Engineer: The target is the CRISPR type III-B/RAMP module-associated protein Cmr5, from the TACK group.

Target sequence: MNNEYVKFAADIGRKVVGCVASDEGKKSEKANAYEQDKKAGLVRRAVDFPSLMLTAGFSSAFMFYLSKVENYKKLKNVLKYIESDDKKSLEDMCDEVKKDEGVGYTGYISILIKALKKIGKPIPNLDSLSDDKLYTELLNITDNVDFRDERLLLPYLYELKKVLEALPL

Starting minibinder sequence: SELSEEEEKEYEELKEKFEELYKEFKEEMKKRELSDEDELALEFLDFLYVNIQKRPISLKDLKRIYIGLKIFINQ

Predicted complex (target, then binder):
């Protein structure tokens, strides 16, 4: 059981580690130091989302993050990268890990979609849809996530937070 | 938009209560330097306020939002 949450988080960590400046890969020796500097990007979104979901529910928290997503072509590319080895999407994913207040929402939403699949939610192939159909399908997803689903998600999200906080991002 | 007449009444009562807490929280936040956590809370509440006003959130979700806000503010 714990292995599946750690495995999920590690897989995501591997997908983003190539985006970290490996030459800065003299790496923070102080995990806490870079955690204190995590005010933006994918890491910040992963730190913040669980508390939003617990406070106001998955639908409100998800739609809050989705409201920050302006480029649905980028979203489709990042969804494809999280689900497969699509090298063309790597640049869009790496933009999400930058320490920038405007990014990370697209990356985190894409990871949430993968986590929802892990807990058994039926989700169609999203990355081939038109933007209007994609938005509609994302609304359908939020309508079908209940309190029990939120409880099943939490271990995945907490392990993800831990792994992302530990990376030299 | 598919609420019963009783549910519409309950929604409007909770909306008013949420609005009072939201405005009180915003006024309190103006008096101090905001942490990152405070800034996130304000952005999220602003988002919730707009959605409660312009596009009704379900009554179930509004109840959850209101209870969560009360608990958060009382910390």
């Amino acid at each position: 059981m714990n292995n599946e949450y750690v495995k999920f988080a590690a897989d995501i960590g591997r997908k983003v580690v190539g985006c970290v400046a490996s030459d800065e890969g003299k790496k923070s020796e102080k995990a806490n130091a870079y955690e204190q500097d995590k005010k933006a990007g994918l890491v910040r979104r992963a730190v913040d989302f669980p508390s939003l979901m617990l406070t106001a529910g998955f639908s409100s928290a998800f739609m809050f993050y989705l409201s920050k997503v302006e480029n649905y072509k980028k979203l489709k590319n990042v969804l494809k990268y999280i689900e497969s080895d699509d090298k063309k999407s790597l640049e869009d994913m790496c933009d999400e890990v930058k320490k920038d207040e405007g990014v990370g929402y697209t990356g985190y939403i894409s990871i949430l979609i993968k986590a929802l699949k892990k807990i058994g939610k039926p989700i169609p192939n999203l990355d081939s849809l038109s933007d209007d159909k994609l938005y509609t399908e994302l609304l359908n997803i939020t309508d079908n996530v209940d309190f029990r689903d939120e409880r099943l998600l939490l271990p995945y999200l907490y392990e993800l937070k831990k792994v992302l906080e530990a990376l030299p991002l | 938009s598919e609420l019963s007449e009783e549910e519409e009444k309950e929604y409007e009562e909770l909306k008013e209560k949420f609005e009072e807490l939201y405005k009180e929280f915003k006024e309190e936040m103006k008096k101090r330097e905001l942490s990152d956590e405070d800034e996130l809370a304000l952005e999220f509440l602003d988002f919730l306020y707009v959605n409660i006003q312009k596009r009704p959130i379900s009554l179930k979700d509004l109840k959850r939002i209101y209870i969560g806000l009360k608990i958060f503010i009382n910390q």

Analyst: None of these binders has been made or tested; structures and outcomes alike are computed.

Engineer: Which way does the binder's predicted affinity move with I65F+I71K?

Analyst: Sharply downward. Binder I65, on helix 3, rests against target A56, while binder I71 has no lasting contact. With both edits, no reliable bound arrangement emerges. A phenyl ring may be too bulky beside A56, though the new lysine could also contribute. The starting design remains the reference, meaning the best design so far.

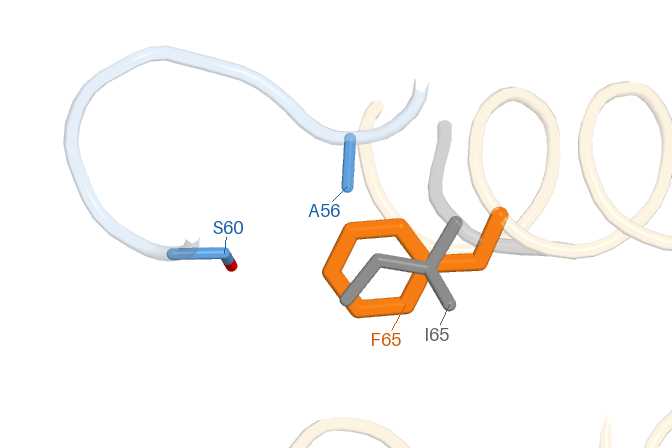
Binder edit I65F near target A56 and S60, with the old side chain gray, the new one orange and target residues blue. Each close-up shows one of several predicted models, with close polar atoms joined by dashes; the text counts only contacts that most of the models share.

Engineer: Were the binder to carry D36E+F44L, how would it fare?

Analyst: Likely far worse than the reference. On binder helix 2, D36 has a backbone hydrogen bond with target R44, and F44 nestles among target L52, A56, S60, A61 and F64. The edited binder has no dependable placement. Leucine may be too small to cover that largely nonpolar patch.

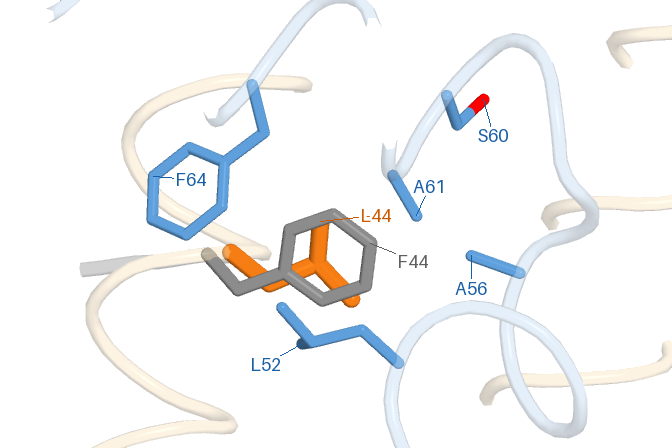
Binder edit F44L with target L52, A56, S60, A61 and F64.

Engineer: R64L+I65R: keep or toss?

Analyst: Toss; predicted binding worsens greatly. Binder R64 forms a salt bridge with target E150, hydrogen-bonds to the backbone of target M53 and lies against G57. Leucine's side chain can make neither polar interaction, and I65R brings a charge to a nonpolar contact at target A56. How this design would dock is unresolved.

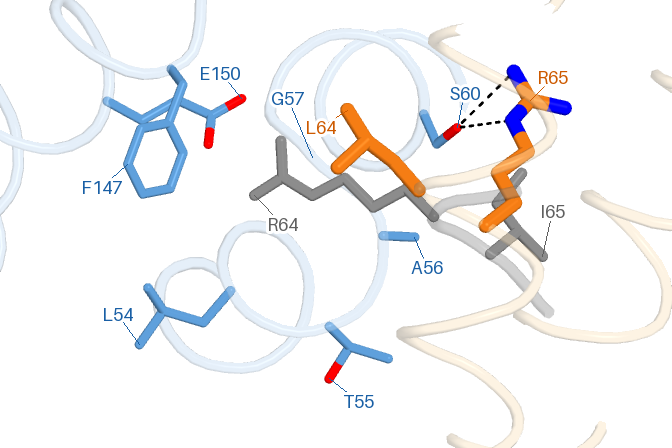
Binder edits R64L+I65R with target L54, T55, A56, G57, S60, F147 and E150.

Engineer: Up, down or flat: predicted binding after D36V+F44W?

Analyst: Down. Binder V36 loses the hydrogen bond and only grazes target R44 and E101. Binder W44 still meets target L52, A56 and F64, but trades S60 and A61 for T55, while binder L40 exchanges target L52 for F64. The larger ring may fit less neatly, although either edit could be responsible.

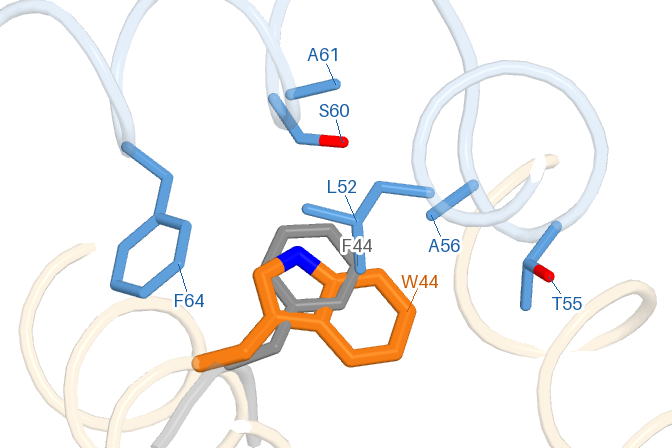
Binder edit F44W with target L52, T55, A56, S60, A61 and F64.

Engineer: Is the R64A+G68N design expected to bind more tightly than the reference?

Analyst: No, much less tightly, and its modelled position is uncertain. Alanine cannot replace the arginine's links to target E150 and M53. Binder G68 only brushes target T55, but glycine takes up so little room that asparagine might crowd the spot.

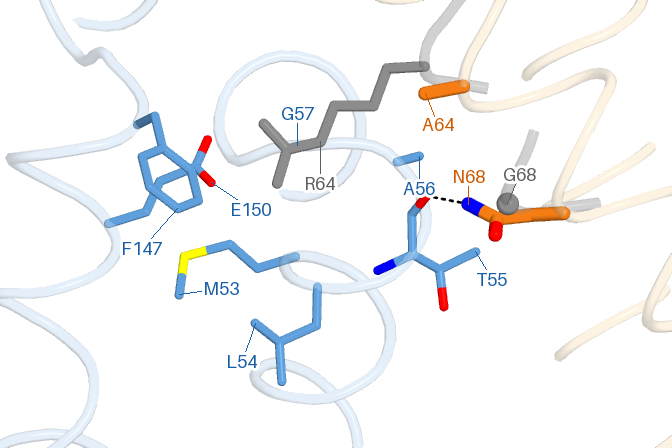
Binder edits R64A+G68N with target M53 through G57, F147 and E150.

Engineer: In which direction does F47I+R64L shift affinity?

Analyst: It likely drops steeply. Binder F47, on helix 2, lies against target M63, F64 and S67. This design gives up that broad ring along with the arginine's polar bonds, and no convincing complex results. Weakening both helices together is a plausible cause.

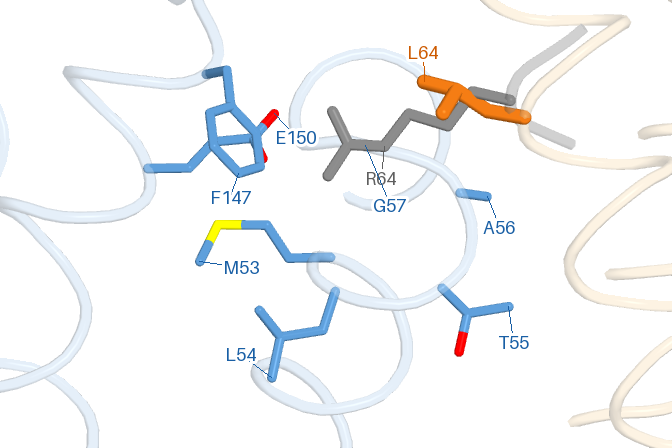
Binder edit R64L, overlaid on the reference pose, with target M53 through G57, F147 and E150.

Engineer: How would a binder with L40A+R64V compare with the reference?

Analyst: Likely much worse, with no settled place on the target. Binder L40 spans target D48 and L52, a reach alanine lacks, and valine offers target E150 no charge. The different replacements of binder R64 all accompany large predicted losses, which suggests the arginine matters, though each comes with another edit.

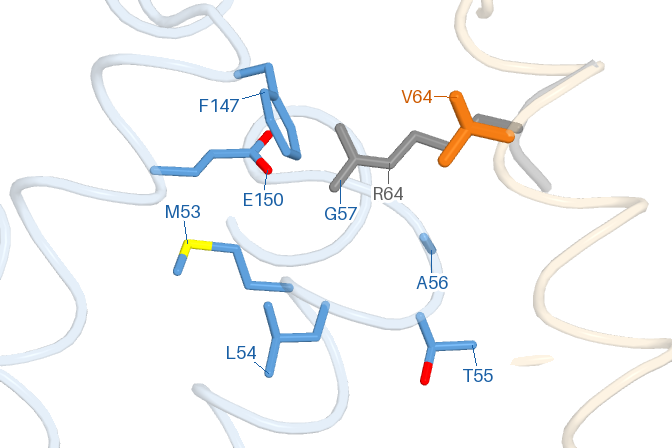
Binder edit R64V with target M53 through G57, F147 and E150.

Engineer: Is L48H+I65S one to keep or toss?

Analyst: Toss; modelled binding weakens. Binder L48 only skims target A56 and S60, whereas histidine hydrogen-bonds to S60. Binder S65 still touches target A56, and binder L40 swaps target L52 for F64. The new bond may not repay the loss of isoleucine's nonpolar surface or the cost of taking polar groups out of water.

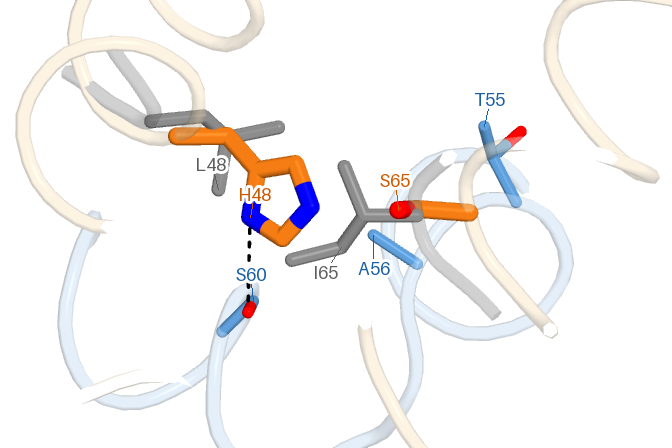
Binder edits L48H+I65S with target T55, A56 and S60.

Engineer: After R64I+G68D, is predicted binding up, down or flat?

Analyst: Far down, and the docking becomes unreliable. Isoleucine cannot bond to target E150 or M53 as the arginine does, and aspartate adds bulk near target T55. Removing a positive charge while adding a negative one may also suit the surroundings of E150 poorly.

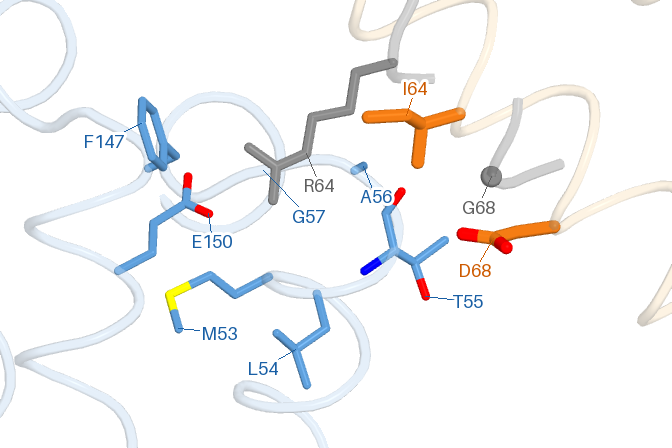
Binder edits R64I+G68D with target M53 through G57, F147 and E150.

Engineer: Does F44R+L48A hold the target more tightly than the reference?

Analyst: No, it is predicted to hold far less tightly, with no clear binding mode. Arginine brings charge to where binder F44 meets target L52, A56 and F64, and burying a charge among nonpolar groups is usually costly. Alanine also trims binder L48, whose contacts are only light.

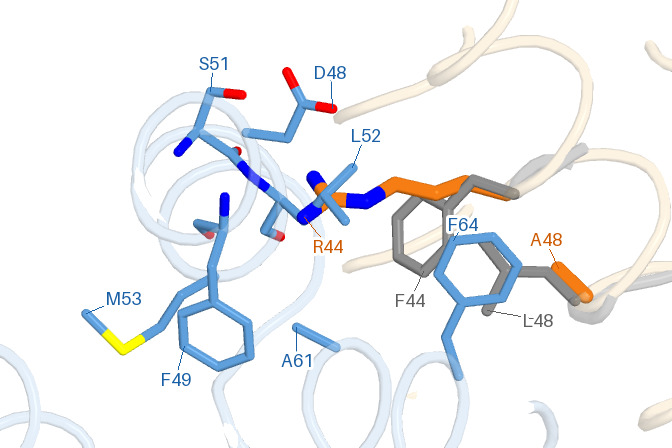
Binder edits F44R+L48A, overlaid on the reference pose, with target D48, F49, S51, L52, M53, A61 and F64.

Engineer: Where does P56K+K60R send affinity?

Analyst: Upward; affinity likely rises, and this design becomes the reference. Binder position 56, in a loop, has no steady target contact before or after. On helix 3, binder R60 just reaches target V145, where lysine has no lasting partner. Elsewhere, binder L48 settles against target A56, and binder L40 trades target L52 for F64. These small changes do not clearly explain the gain.

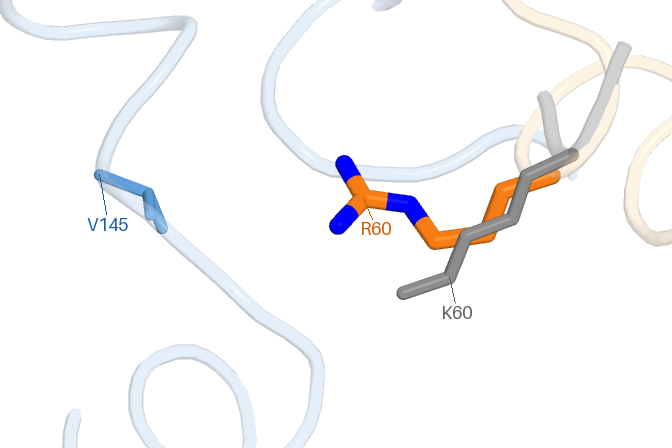
Binder edit K60R with target V145.

Engineer: With P56K+K60R carried forward, how would adding F44R+D61N fare?

Analyst: Likely far worse than the reference. Binder D61 has no stable target contact here, whereas binder F44 covers target L52, A56, A61 and F64. As with the earlier F44R design, no trustworthy complex appears, which again suggests that this patch resists a charge.

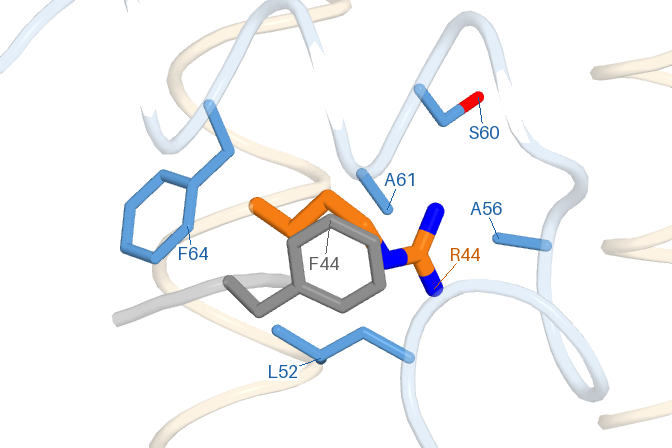
Binder edit F44R with target L52, A56, S60, A61 and F64.

Engineer: Keep or toss F44W+D61Y?

Analyst: Toss; expected binding worsens. Binder W44 retains the phenylalanine's partners and adds target S60. Binder Y61 newly lies along target T55, A56 and G57 and hydrogen-bonds to E150. Helix 2 gains other contacts too, but binder L40 leaves target D48, binder L48 leaves target A56, and binder R64 loses its bond to the target M53 backbone. The larger rings may displace interactions worth more than those they add.

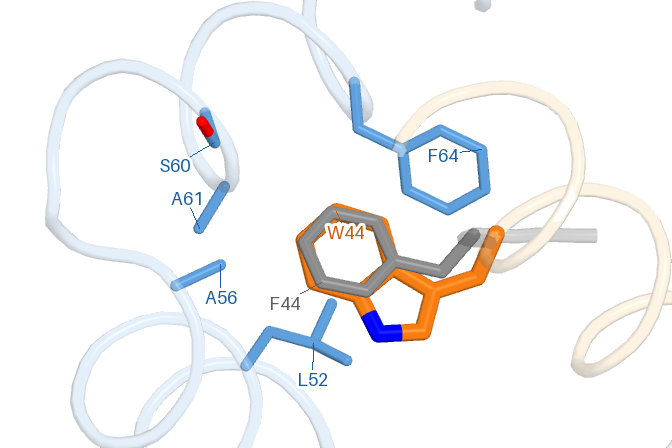
Binder edit F44W with target L52, A56, S60, A61 and F64.

Engineer: E43D+L48S: up, down or flat?

Analyst: Up, by prediction, so both edits join the reference. The shorter binder D43 preserves the salt bridge to target K68 and the packing against F64, while binder S48 lets go of target A56. Binder D61 gains a hydrogen bond to target S60, binder R64 meets target A56, and binder F47 regains target S67. Binder L40 and F44 lose target F64 and A61, respectively. Smaller side chains may let the helices seat better, but neither edit can be credited alone.

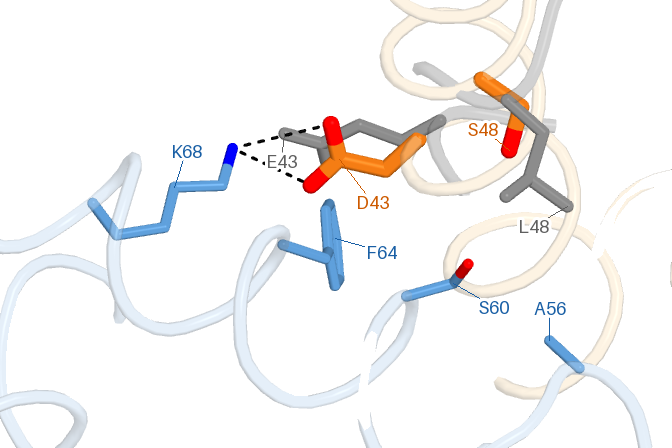
Binder edits E43D+L48S with target A56, S60, F64 and K68.

Engineer: Does adding F47I+G68A tighten binding over this reference?

Analyst: No, computed binding is much weaker. Binder I47 keeps target F64 but loses M63 and S67, while binder A68 grazes target T55 just as glycine does. The bond from binder D61 to target S60 disappears. New contacts from binder K56 to target M63 and Y135, and from binder L40 to target F64, apparently cannot compensate. Isoleucine probably lacks the ring's reach.

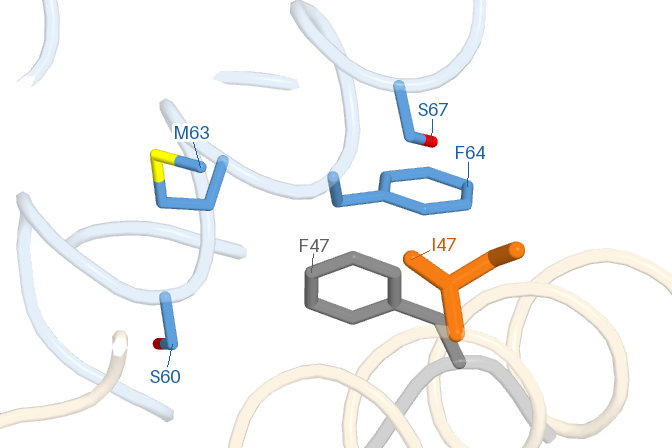
Binder edit F47I with target S60, M63, F64 and S67.

Engineer: Which way does L40R+F47L push affinity?

Analyst: Likely far downward, leaving the binder without a credible placement. Arginine could in principle pair with target D48, which binder L40 touches, but target R44 nearby may repel it. Leucine also removes the aromatic face that binder F47 presents to target M63, F64 and S67.

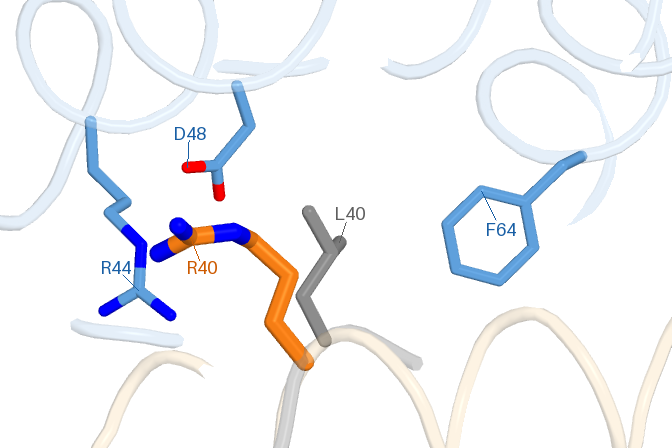
Binder edit L40R, overlaid on the reference pose, with target R44, D48 and F64.

Engineer: Which design is best overall?

Analyst: The one carrying E43D+L48S+P56K+K60R, which is predicted to bind far better than the start and has a confidently modelled interface.

Its sequence: SELSEEEEKEYEELKEKFEELYKEFKEEMKKRELSDEDELALDFLDFSYVNIQKRKISLRDLKRIYIGLKIFINQ

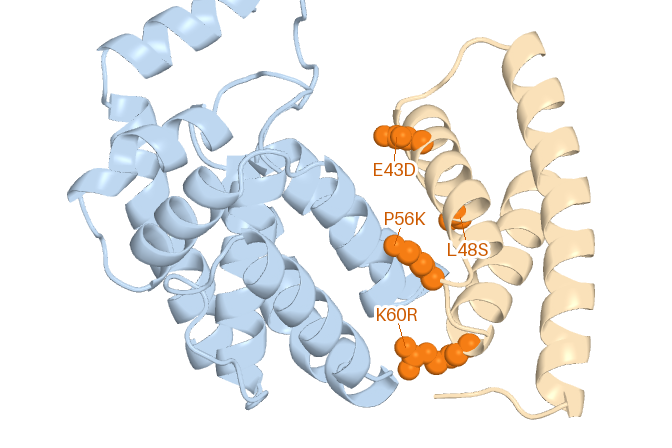
The whole final complex, with the target pale blue, the binder pale orange and side chains that differ from the start as orange spheres.

Engineer: What does this target want from a binder?

Analyst: The predictions favor an aromatic core flanked by salt bridges, though the edits come in pairs, so individual roles are inferred. On binder helix 2, that means F44 against target L52, A56, S60 and F64, and F47 against target M63, F64 and S67. An acid at binder 43 pairs with target K68, while binder D36 and L40 rest on target R44 and D48.

On helix 3, they favor arginine at binder 64, bridging to target E150 and bonding to the backbone of M53 and L54. Binder I65 supplies a nonpolar contact with target A56, and binder D61 a hydrogen bond to target S60. The binder pairs D43 with S48 and K56 with R60 are also preferred.

They disfavor designs that remove binder R64, replace either phenylalanine with an aliphatic side chain, or put charge or extra bulk at binder 44 or 65. Added contacts appear to help little when they come at the expense of these anchors.